# A nanobody against a TfoX domain-containing protein

An isoleucine sits at the start of a short loop in this target, a TfoX domain-containing protein from Actinomycetes. Its hydrocarbon side chain has contrasting neighbours: a glutamine and an aspartate follow it, while the preceding helix offers a proline and a threonine.

Target sequence: MAFDAELAERVRDVLGPRAGLAEKRMFSGLAFLLDGNMVCAVMSRGLMLRVGPDAYPTAIIQDGVSPFEMRGRAMNGWVLVDPAAVAGTDALIDWLDQGVRFAGGLPPGGTAKKKASRRTARGAAS

Starting nanobody: QVQLVESGGGLVQAGGSLRLSCAASGSTSSILLMGWYRQAPGKQRELVAAISKSGKTAYADSVKGRFTLSRDNAKNTVYLQMNSLKPEDTAVYYCNVLSNQEYWGQGTQVTVSS

This is the structural model for those sequences.
């Protein structure tokens, strides 16, 4: 199905120079992954964004932000950000930075990267 | 810029109550969220409660039903009413304001003795 191609290009411009970044076409949008972990997906309804369980309670009470739902169920740690809430470049950057920060703290994901990561040192903090 | 003034911490017996306040001044029209986080020794800072510009609230599960966050729009002040306090609530409580950037208070100690 269609997704907002103009928003997708804006997201690509903000995220694009990062090592480990990949794009994947999905049924309902265009996903952006960091080391196999989804950061966000551009959809027709706006920006689906992974903020994680710690940030989720405060993210979903902001204006223009709602729980992302699948089959009528909210997915903890995932929000849908209305197009109007990311119309400004600074707002888009701030939201995407939050998603990158969360995804960057995860172990390498499944489908985008299949690597034995036994020697991948977890940072002590982050 | 935003300046924060916190008050209301202290020592209280288990089962007791305290009320924290945080007044914001300066560029307050851009504030998106106001709220409280807490940090106990050796633990990570955690959300306690937050309130949005439109009045929507979020609470940590551990405080739901016991703590109430409210906002005085005229004074740009939030109040955290803490009832039925437990020793596990002992922590430094930080006022937090989100606008174009994040602002933190200096913290106020809350100590709940058994």
């Amino acid at each position: 199905m269609a997704f907002d191609a103009e928003l997708a290009e804006r997201v690509r411009d903000v995220l694009g120079p990062r090592a480990g970044l990949a794009e994947k076409r999905m049924f309902s949008g265009l996903a952006f992954l960091l080391d196999g972990n989804m950061v966000c997906a551009v959809m027709s309804r706006g920006l689906m964004l992974r903020v994680g369980p710690d940030a989720y309670p405060t993210a979903i009470i902001q204006d223009g932000v709602s729980p992302f739902e699948m089959r009528g169920r909210a997915m903890n740690g995932w929000v849908l950000v209305d197009p109007a809430a990311v119309a400004g470049t600074d707002a888009l950057i701030d939201w995407l930075d939050q998603g990158v920060r969360f995804a960057g703290g995860l172990p390498p994901g499944g489908t985008a990267k299949k690597k034995a990561s036994r020697r991948t040192a977890r940072g002590a903090a982050s | 810029q935003v300046q924060l003034v916190e008050s209301g911490g202290g020592l209280v017996q288990a089962g007791g109550s305290l009320r924290l306040s945080c007044a914001a001044s300066g560029s307050t029209s851009s504030i998106l969220l106001m709220g409280w986080y807490r940090q106990a020794p050796g633990k990570q800072r955690e959300l306690v409660a937050a309130i949005s510009k439109s009045g929507k609230t979020a609470y940590a599960d551990s405080v739901k039903g016991r703590f109430t966050l409210s906002r005085d729009n005229a004074k740009n002040t939030v109040y955290l009413q803490m009832n039925s306090l437990k020793p596990e609530d002992t922590a430094v409580y930080y006022c937090n304001v989100l606008s174009n950037q994040e602002y933190w208070g200096q913290g106020t100690q809350v100590t709940v003795s058994s």

All structures here are computed, and each effect on binding is a judgement drawn from how a prediction model rates the interface, with nothing measured. Numbering runs sequentially along each chain, without an antibody scheme.

Initially, the binder's Leu33 in CDR1 lies against the target's Thr58, Ile61 and Gln62, and its framework Leu47 covers Pro57 and Thr58. In CDR2, Lys56 and Ala58 meet the target's Ile61, and Ser54 hydrogen-bonds to Asp63. Each mutant is made from the best design so far and compared with it. Mutated residues are always the binder's, and those they touch are the target's.

## 1. Position 58

The mutation is alanine 58 to isoleucine, in CDR2, where the alanine's methyl group rests on Pro57 and Ile61. The mutant is predicted to bind far worse, and the starting design stays. No reliable pose emerges. Isoleucine suits these nonpolar neighbours chemically, so the likely difficulty is its size.

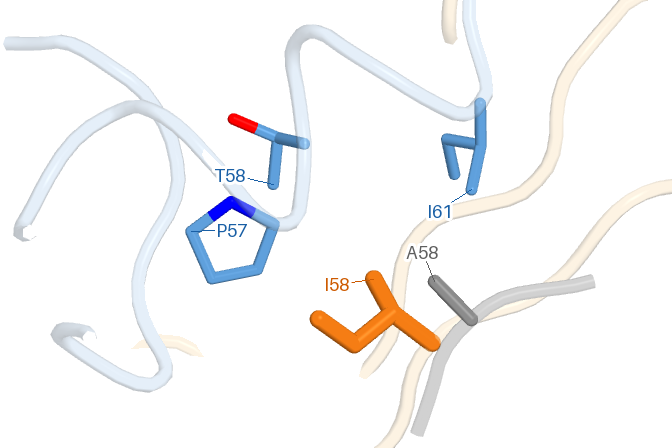
Alanine 58 to isoleucine beside the target's Pro57, Thr58 and Ile61, with the old side chain gray, the new one orange and target residues blue. Dashes in these pictures mark polar contacts in a single prediction; only those that persist from model to model count as bonds in the text.

## 2. Positions 51 and 52

Isoleucine 51 to tryptophan is paired with serine 52 to lysine. Both original CDR2 residues only graze Ile61. Predicted affinity decreases sharply, and the pair is discarded. The model cannot place this binder with confidence. Either larger side chain could crowd CDR2 against the target loop.

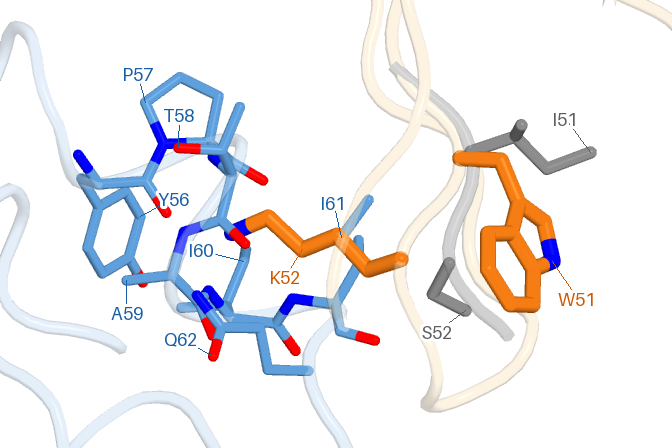
Isoleucine 51 to tryptophan and serine 52 to lysine, laid onto the earlier design's pose, near target residues Tyr56 through Gln62.

## 3. Position 32

In CDR1, leucine 32 to lysine replaces a residue that just brushes Gln62. The modelled interaction gets stronger, making this the best design so far. Lysine keeps that light contact and also reaches toward Asp94, on a target helix. Its positive charge probably suits this acidic edge of the site better than leucine's hydrocarbon.

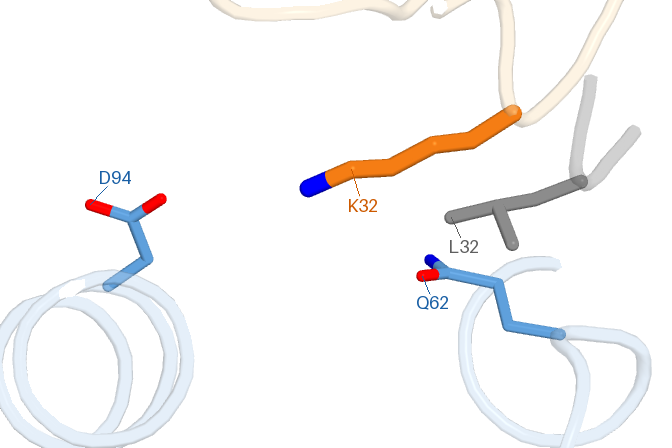
Leucine 32 to lysine, with the target's Gln62 and Asp94.

## 4. Positions 33 and 100

This mutant combines leucine 33 to valine with asparagine 100 to glycine. The leucine lies on Thr58, Ile61 and Gln62, while the CDR3 asparagine has no lasting contact. It is predicted to bind better, and both mutations are carried forward.

Valine retains Thr58 and Gln62, and glycine comes just within reach of Asp94. The binder's Lys32 now settles against Gln62, although Val33 and Ala58 no longer rest on Ile61. Smaller side chains may let the surfaces seat more comfortably, but neither mutation can be credited alone.

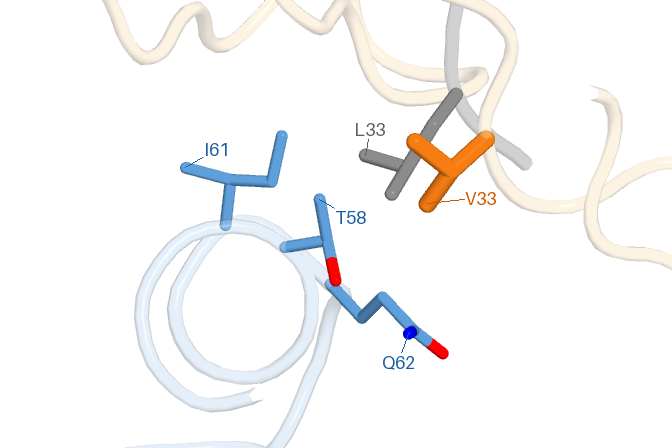
Leucine 33 to valine, with the target's Thr58, Ile61 and Gln62.

## 5. Positions 56, 57 and 100

The mutations are lysine 56 to phenylalanine, threonine 57 to tyrosine and glycine 100 to tyrosine. Lys56 leans on Ile61, Thr57 skims it, and Gly100 skims Asp94. By the score the mutant is greatly inferior, and it is dropped.

The new rings preserve those contacts, Tyr100 also brushes Asp90, and the binder's Ala58 regains Ile61. The contacts therefore do not explain the loss, though removing a positive charge near an acidic surface may contribute.

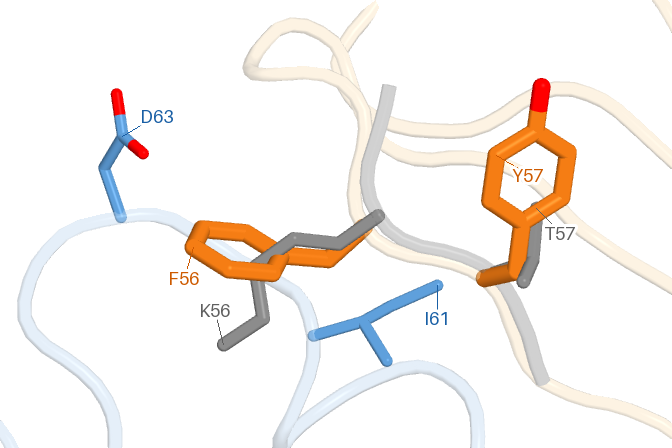
Lysine 56 to phenylalanine and threonine 57 to tyrosine near the target's Ile61 and Asp63, with the old binder laid onto the new pose.

## 6. Position 56

Lysine 56 to arginine exchanges the basic side chain lying along Ile61 for another. Predicted affinity is essentially unchanged, so lysine stays. Arginine keeps the Ile61 contact and adds hydrogen bonds to the backbone of Ile60 and Gln62. Their benefit may be offset by the cost of stripping water from the polar groups.

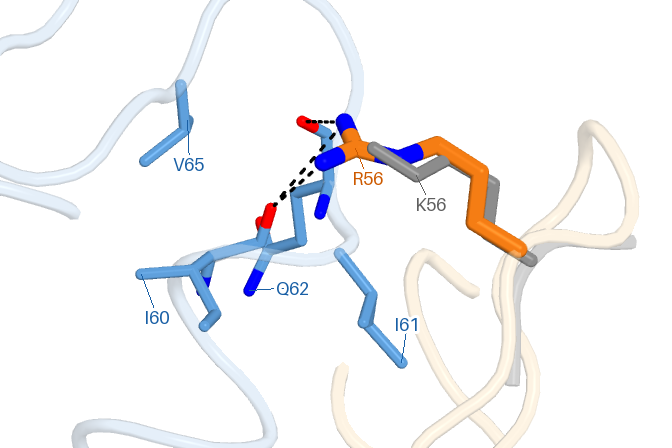
Lysine 56 to arginine, with the target's Ile60, Ile61, Gln62 and Val65.

## 7. Positions 32 and 56

Lysine 32 to asparagine accompanies lysine 56 to tyrosine. In the best design so far, Lys32 rests on Gln62 and forms a salt bridge with Asp94, while Lys56 covers Ile61. The modelled interaction gets much weaker, and both lysines are retained.

Asparagine lies against Gln62 and hydrogen-bonds to it, and tyrosine still meets Ile61, but the salt bridge is gone. Lost positive charge is a plausible cause, at either position or both.

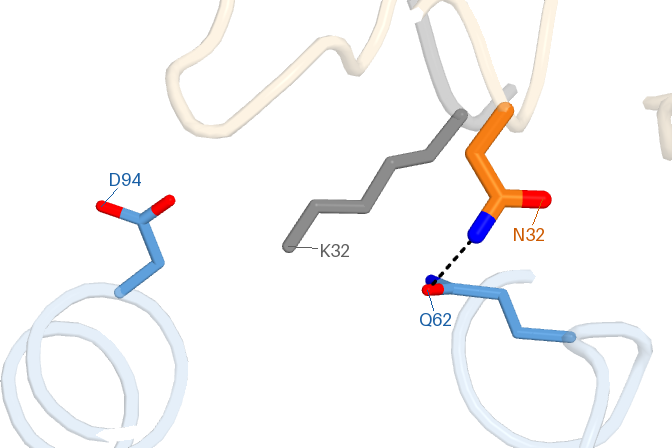
Lysine 32 to asparagine, with the target's Gln62 and Asp94.

## 8. Position 50

Alanine 50 to tyrosine alters a CDR2 residue in faint contact with Thr58 and Ile61. This mutant is predicted to bind far more weakly and is set aside. It yields no dependable pose. The alanine's slight contact probably marks a gap too narrow for an aromatic ring.

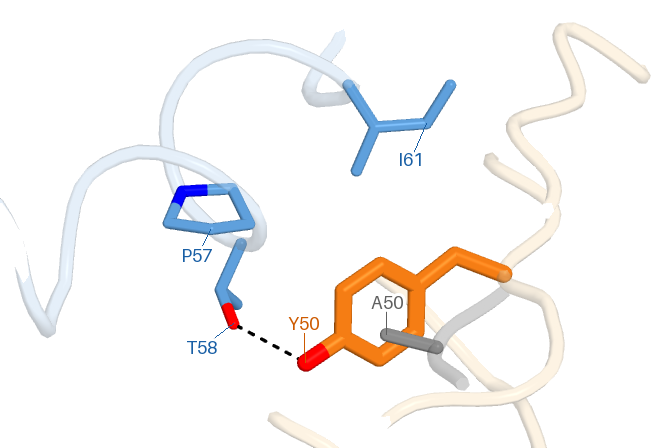
Alanine 50 to tyrosine, with the target's Pro57, Thr58 and Ile61.

## 9. Positions 33 and 52

Valine 33 to leucine comes with serine 52 to aspartate. Val33 sits on Thr58 and Gln62, and Ser52 now fits against Ile61 and hydrogen-bonds to its backbone. Predicted affinity decreases steeply, so neither is kept.

The pose becomes uncertain. Since leucine was accommodated in the starting design, suspicion falls more on aspartate, which would put a negative charge against a nonpolar side chain and the target backbone.

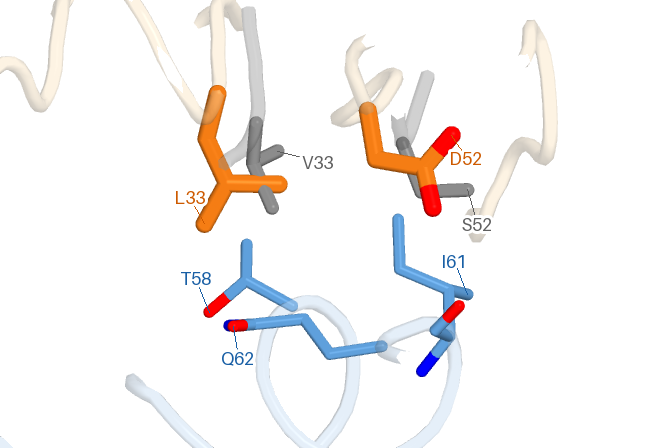
Valine 33 to leucine and serine 52 to aspartate, with the target's Thr58, Ile61 and Gln62.

## 10. Position 58

Alanine 58 to valine enlarges a side chain that now rests only on Pro57. The mutant is predicted to bind about as well, and alanine remains. Valine spans Pro57 and Ile61. Set beside the earlier isoleucine mutant, it suggests room for modest growth and little more.

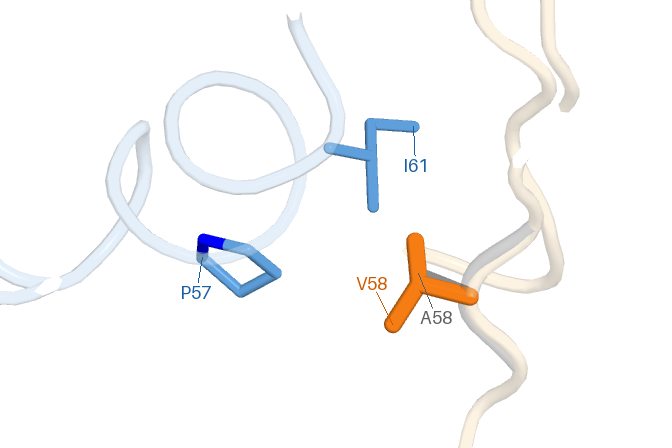
Alanine 58 to valine beside the target's Pro57 and Ile61, with the old binder laid onto the new pose.

## 11. Positions 51 and 56

Here isoleucine 51 to lysine joins lysine 56 to valine. Ile51 grazes Ile61, and Lys56 lies along it. The result is far inferior by the score and is not adopted. Both replacements keep these contacts, leaving the decline unexplained. Position 51 usually points into a nanobody's own core, where lysine would be awkward, and position 56 has again lost its charge.

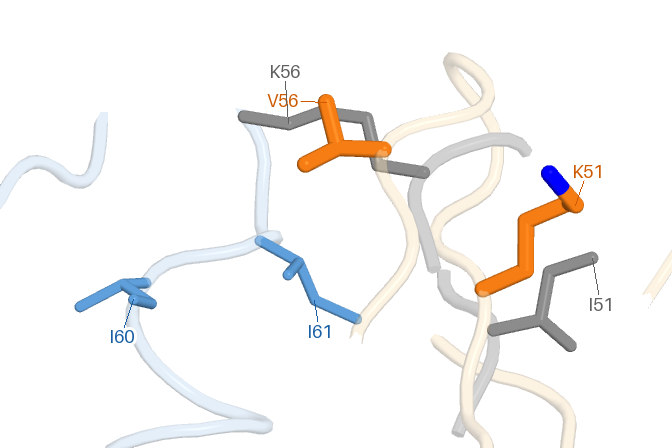
Isoleucine 51 to lysine and lysine 56 to valine, with the target's Ile60 and Ile61.

## 12. Positions 32, 58 and 102

The mutant carries lysine 32 to isoleucine, alanine 58 to leucine and glutamate 102 to glutamine. Lys32 engages Gln62 and Asp94, Ala58 touches Pro57, and Glu102 in CDR3 has no stable partner. It is predicted to bind much worse, and all three are discarded.

No trustworthy pose is found. Isoleucine cannot form the salt bridge, and leucine may overfill position 58, but the effects cannot be separated.

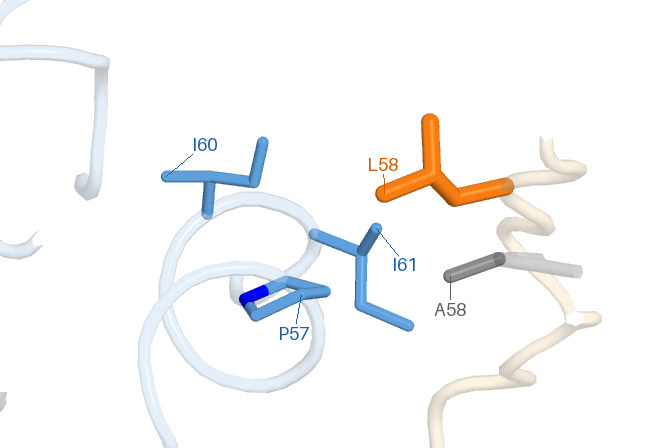
Alanine 58 to leucine, with the target's Pro57, Ile60 and Ile61.

## 13. Positions 56, 58 and 98

Lysine 56 to arginine and alanine 58 to valine return, together with leucine 98 to isoleucine in CDR3. The old residues rest on Ile61, rest on Pro57 and brush Gln62, respectively. The combination is predicted to bind more tightly and becomes the best design so far.

Arg56 lies on Ile61 and hydrogen-bonds to the backbone of Ile60 and Gln62. Val58 spans Pro57 and Ile61, Ile98 lightly touches Thr58 and Gln62, and the binder's Val33 now reaches Ile61. Closer enclosure of Ile61 may explain the gain. Arginine and valine each made little difference alone, so it could arise from their pairing, from Ile98, or from all three.

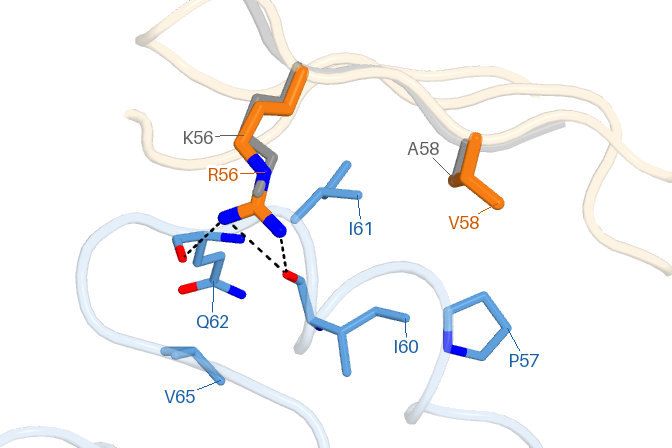
Lysine 56 to arginine and alanine 58 to valine, with the target's Pro57, Ile60, Ile61, Gln62 and Val65.

## 14. Positions 33 and 52

Valine 33 to isoleucine is combined with serine 52 to aspartate. Val33 contacts Thr58, Ile61 and Gln62, while Ser52 holds Ile61 by packing and a backbone hydrogen bond. The modelled interaction gets far weaker, and the pair is rejected. Again no pose is reliable. Aspartate is the feature shared with mutant 9, although both mutants also enlarge position 33.

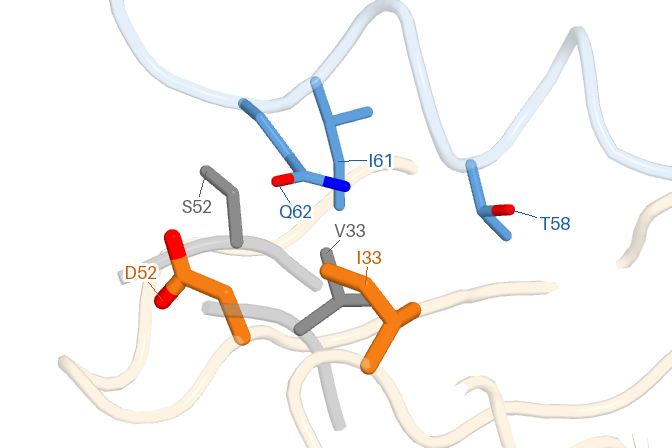
Valine 33 to isoleucine and serine 52 to aspartate, with the target's Thr58, Ile61 and Gln62.

## 15. Positions 56, 57 and 98

The mutations are arginine 56 to leucine, threonine 57 to isoleucine and isoleucine 98 to glutamate. Arg56 grips Ile61 and the neighbouring backbone, Thr57 skims Ile61, and Ile98 skims Thr58 and Gln62. Predicted affinity decreases greatly, leaving the best design so far in place.

The binder shifts: Leu56 lands on Asp97, Glu98 meets Asp90, and Ile57 has no persistent contact. Its Val33 leaves Thr58 and Ile61, and its Ser54 releases Asp63. Losing the arginine's hydrogen bonds while adding negative charge may undermine the original pose.

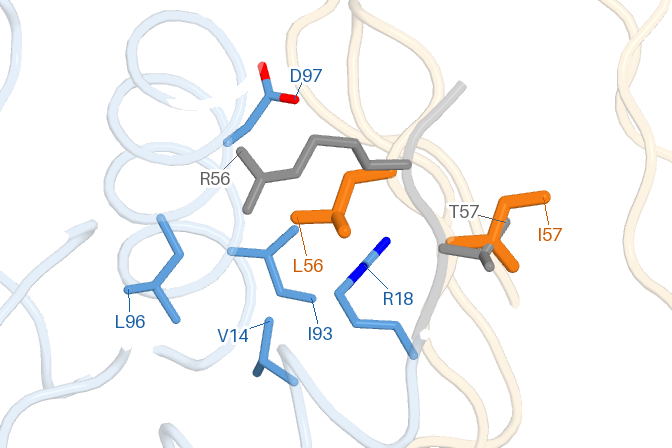
Arginine 56 to leucine and threonine 57 to isoleucine near the target's Val14, Arg18, Ile93, Leu96 and Asp97, with the old binder laid onto the new pose.

## 16. Positions 32, 51 and 52

Lysine 32 to asparagine is joined by isoleucine 51 to methionine and serine 52 to methionine. Lys32 rests on Gln62, Ile51 grazes Ile61, and Ser52 sits against Ile61, bonded to its backbone. The mutant is predicted to bind far more weakly and goes no further. Its placement is uncertain. Methionine lacks serine's hydroxyl and needs more room, though the other mutations may share responsibility.

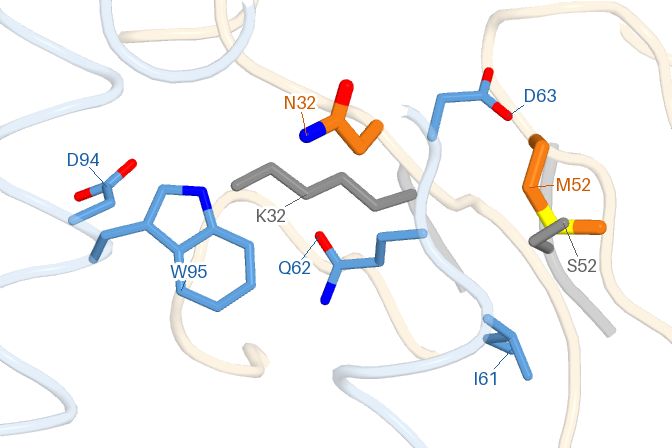
Lysine 32 to asparagine and serine 52 to methionine, with the target's Ile61, Gln62, Asp63, Asp94 and Trp95.

## 17. Position 99

Serine 99 to alanine removes a hydroxyl from a CDR3 residue with no consistent target contact. The modelled interaction holds level, and serine is kept. Alanine finds no partner either, which probably explains the indifference.

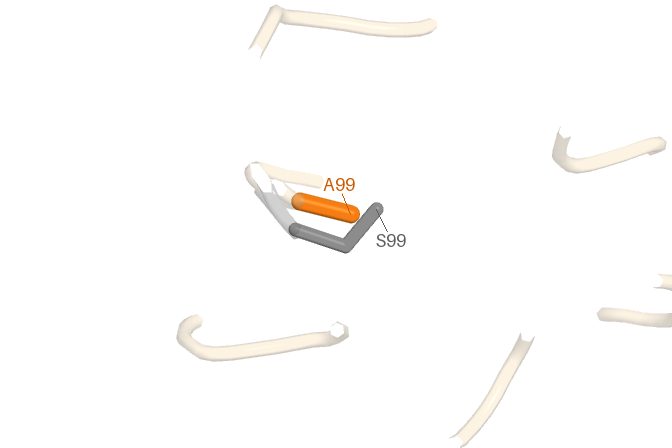
Serine 99 to alanine, with no target residue close enough to draw.

## 18. Position 102

Glutamate 102 to aspartate shortens an acidic CDR3 side chain that has no regular hold on the target. By the score the two designs are comparable, so glutamate stays. Aspartate preserves the charge and likewise makes no lasting contact, so the interface presumably changes little.

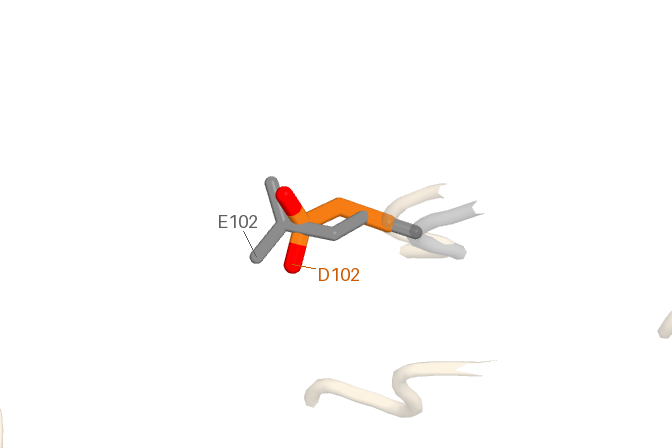
Glutamate 102 to aspartate, with no target residue near enough to show.

## What the target wants from a binder

The best design overall is mutant 13, which differs from the start by Lys32, Val33, Arg56, Val58, Ile98 and Gly100. It is predicted to bind far better than the starting nanobody, and its modelled interface is moderately confident.

Final sequence: QVQLVESGGGLVQAGGSLRLSCAASGSTSSIKVMGWYRQAPGKQRELVAAISKSGRTVYADSVKGRFTLSRDNAKNTVYLQMNSLKPEDTAVYYCNVISGQEYWGQGTQVTVSS

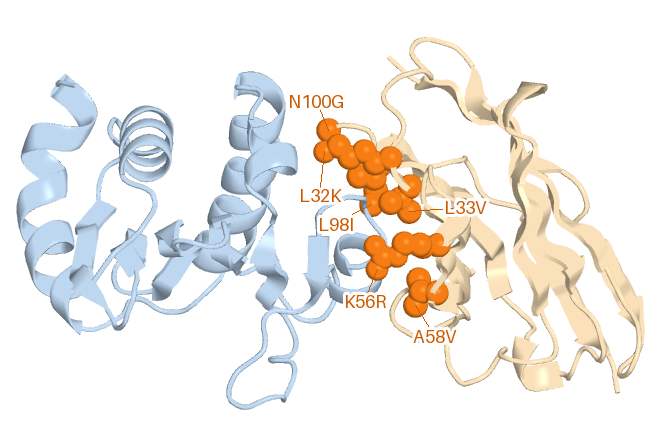
The whole final complex, with the target pale blue, the binder pale orange and side chains that differ from the start as orange spheres.

The predictions favor a close nonpolar fit around the target's Pro57, Thr58 and Ile61, supplied by the binder's Val33, Leu47 and Val58. Space appears limited: position 58 accepts alanine or valine but fares badly with isoleucine, and position 50 fares badly with tyrosine.

Along the target loop, they favor small hydrogen-bonding residues, with the binder's Ser52 at the Ile61 backbone and Ser54 at Asp63. Long, basic side chains suit the flanks. Lysine at binder position 32 rests on Gln62 near Asp94, and arginine at 56 lies across Ile61 and bonds to the adjoining backbone. The conservative mutations at 99 and 102 matter little.

The predictions argue against bulk at binder positions 50 and 58, replacing Ile51 or Ser52, and removing the positive charge at 32 or 56. The warnings about 51, 52 and 56, and the replacements of Lys32, come from combined mutations, so they are less certain for any one position.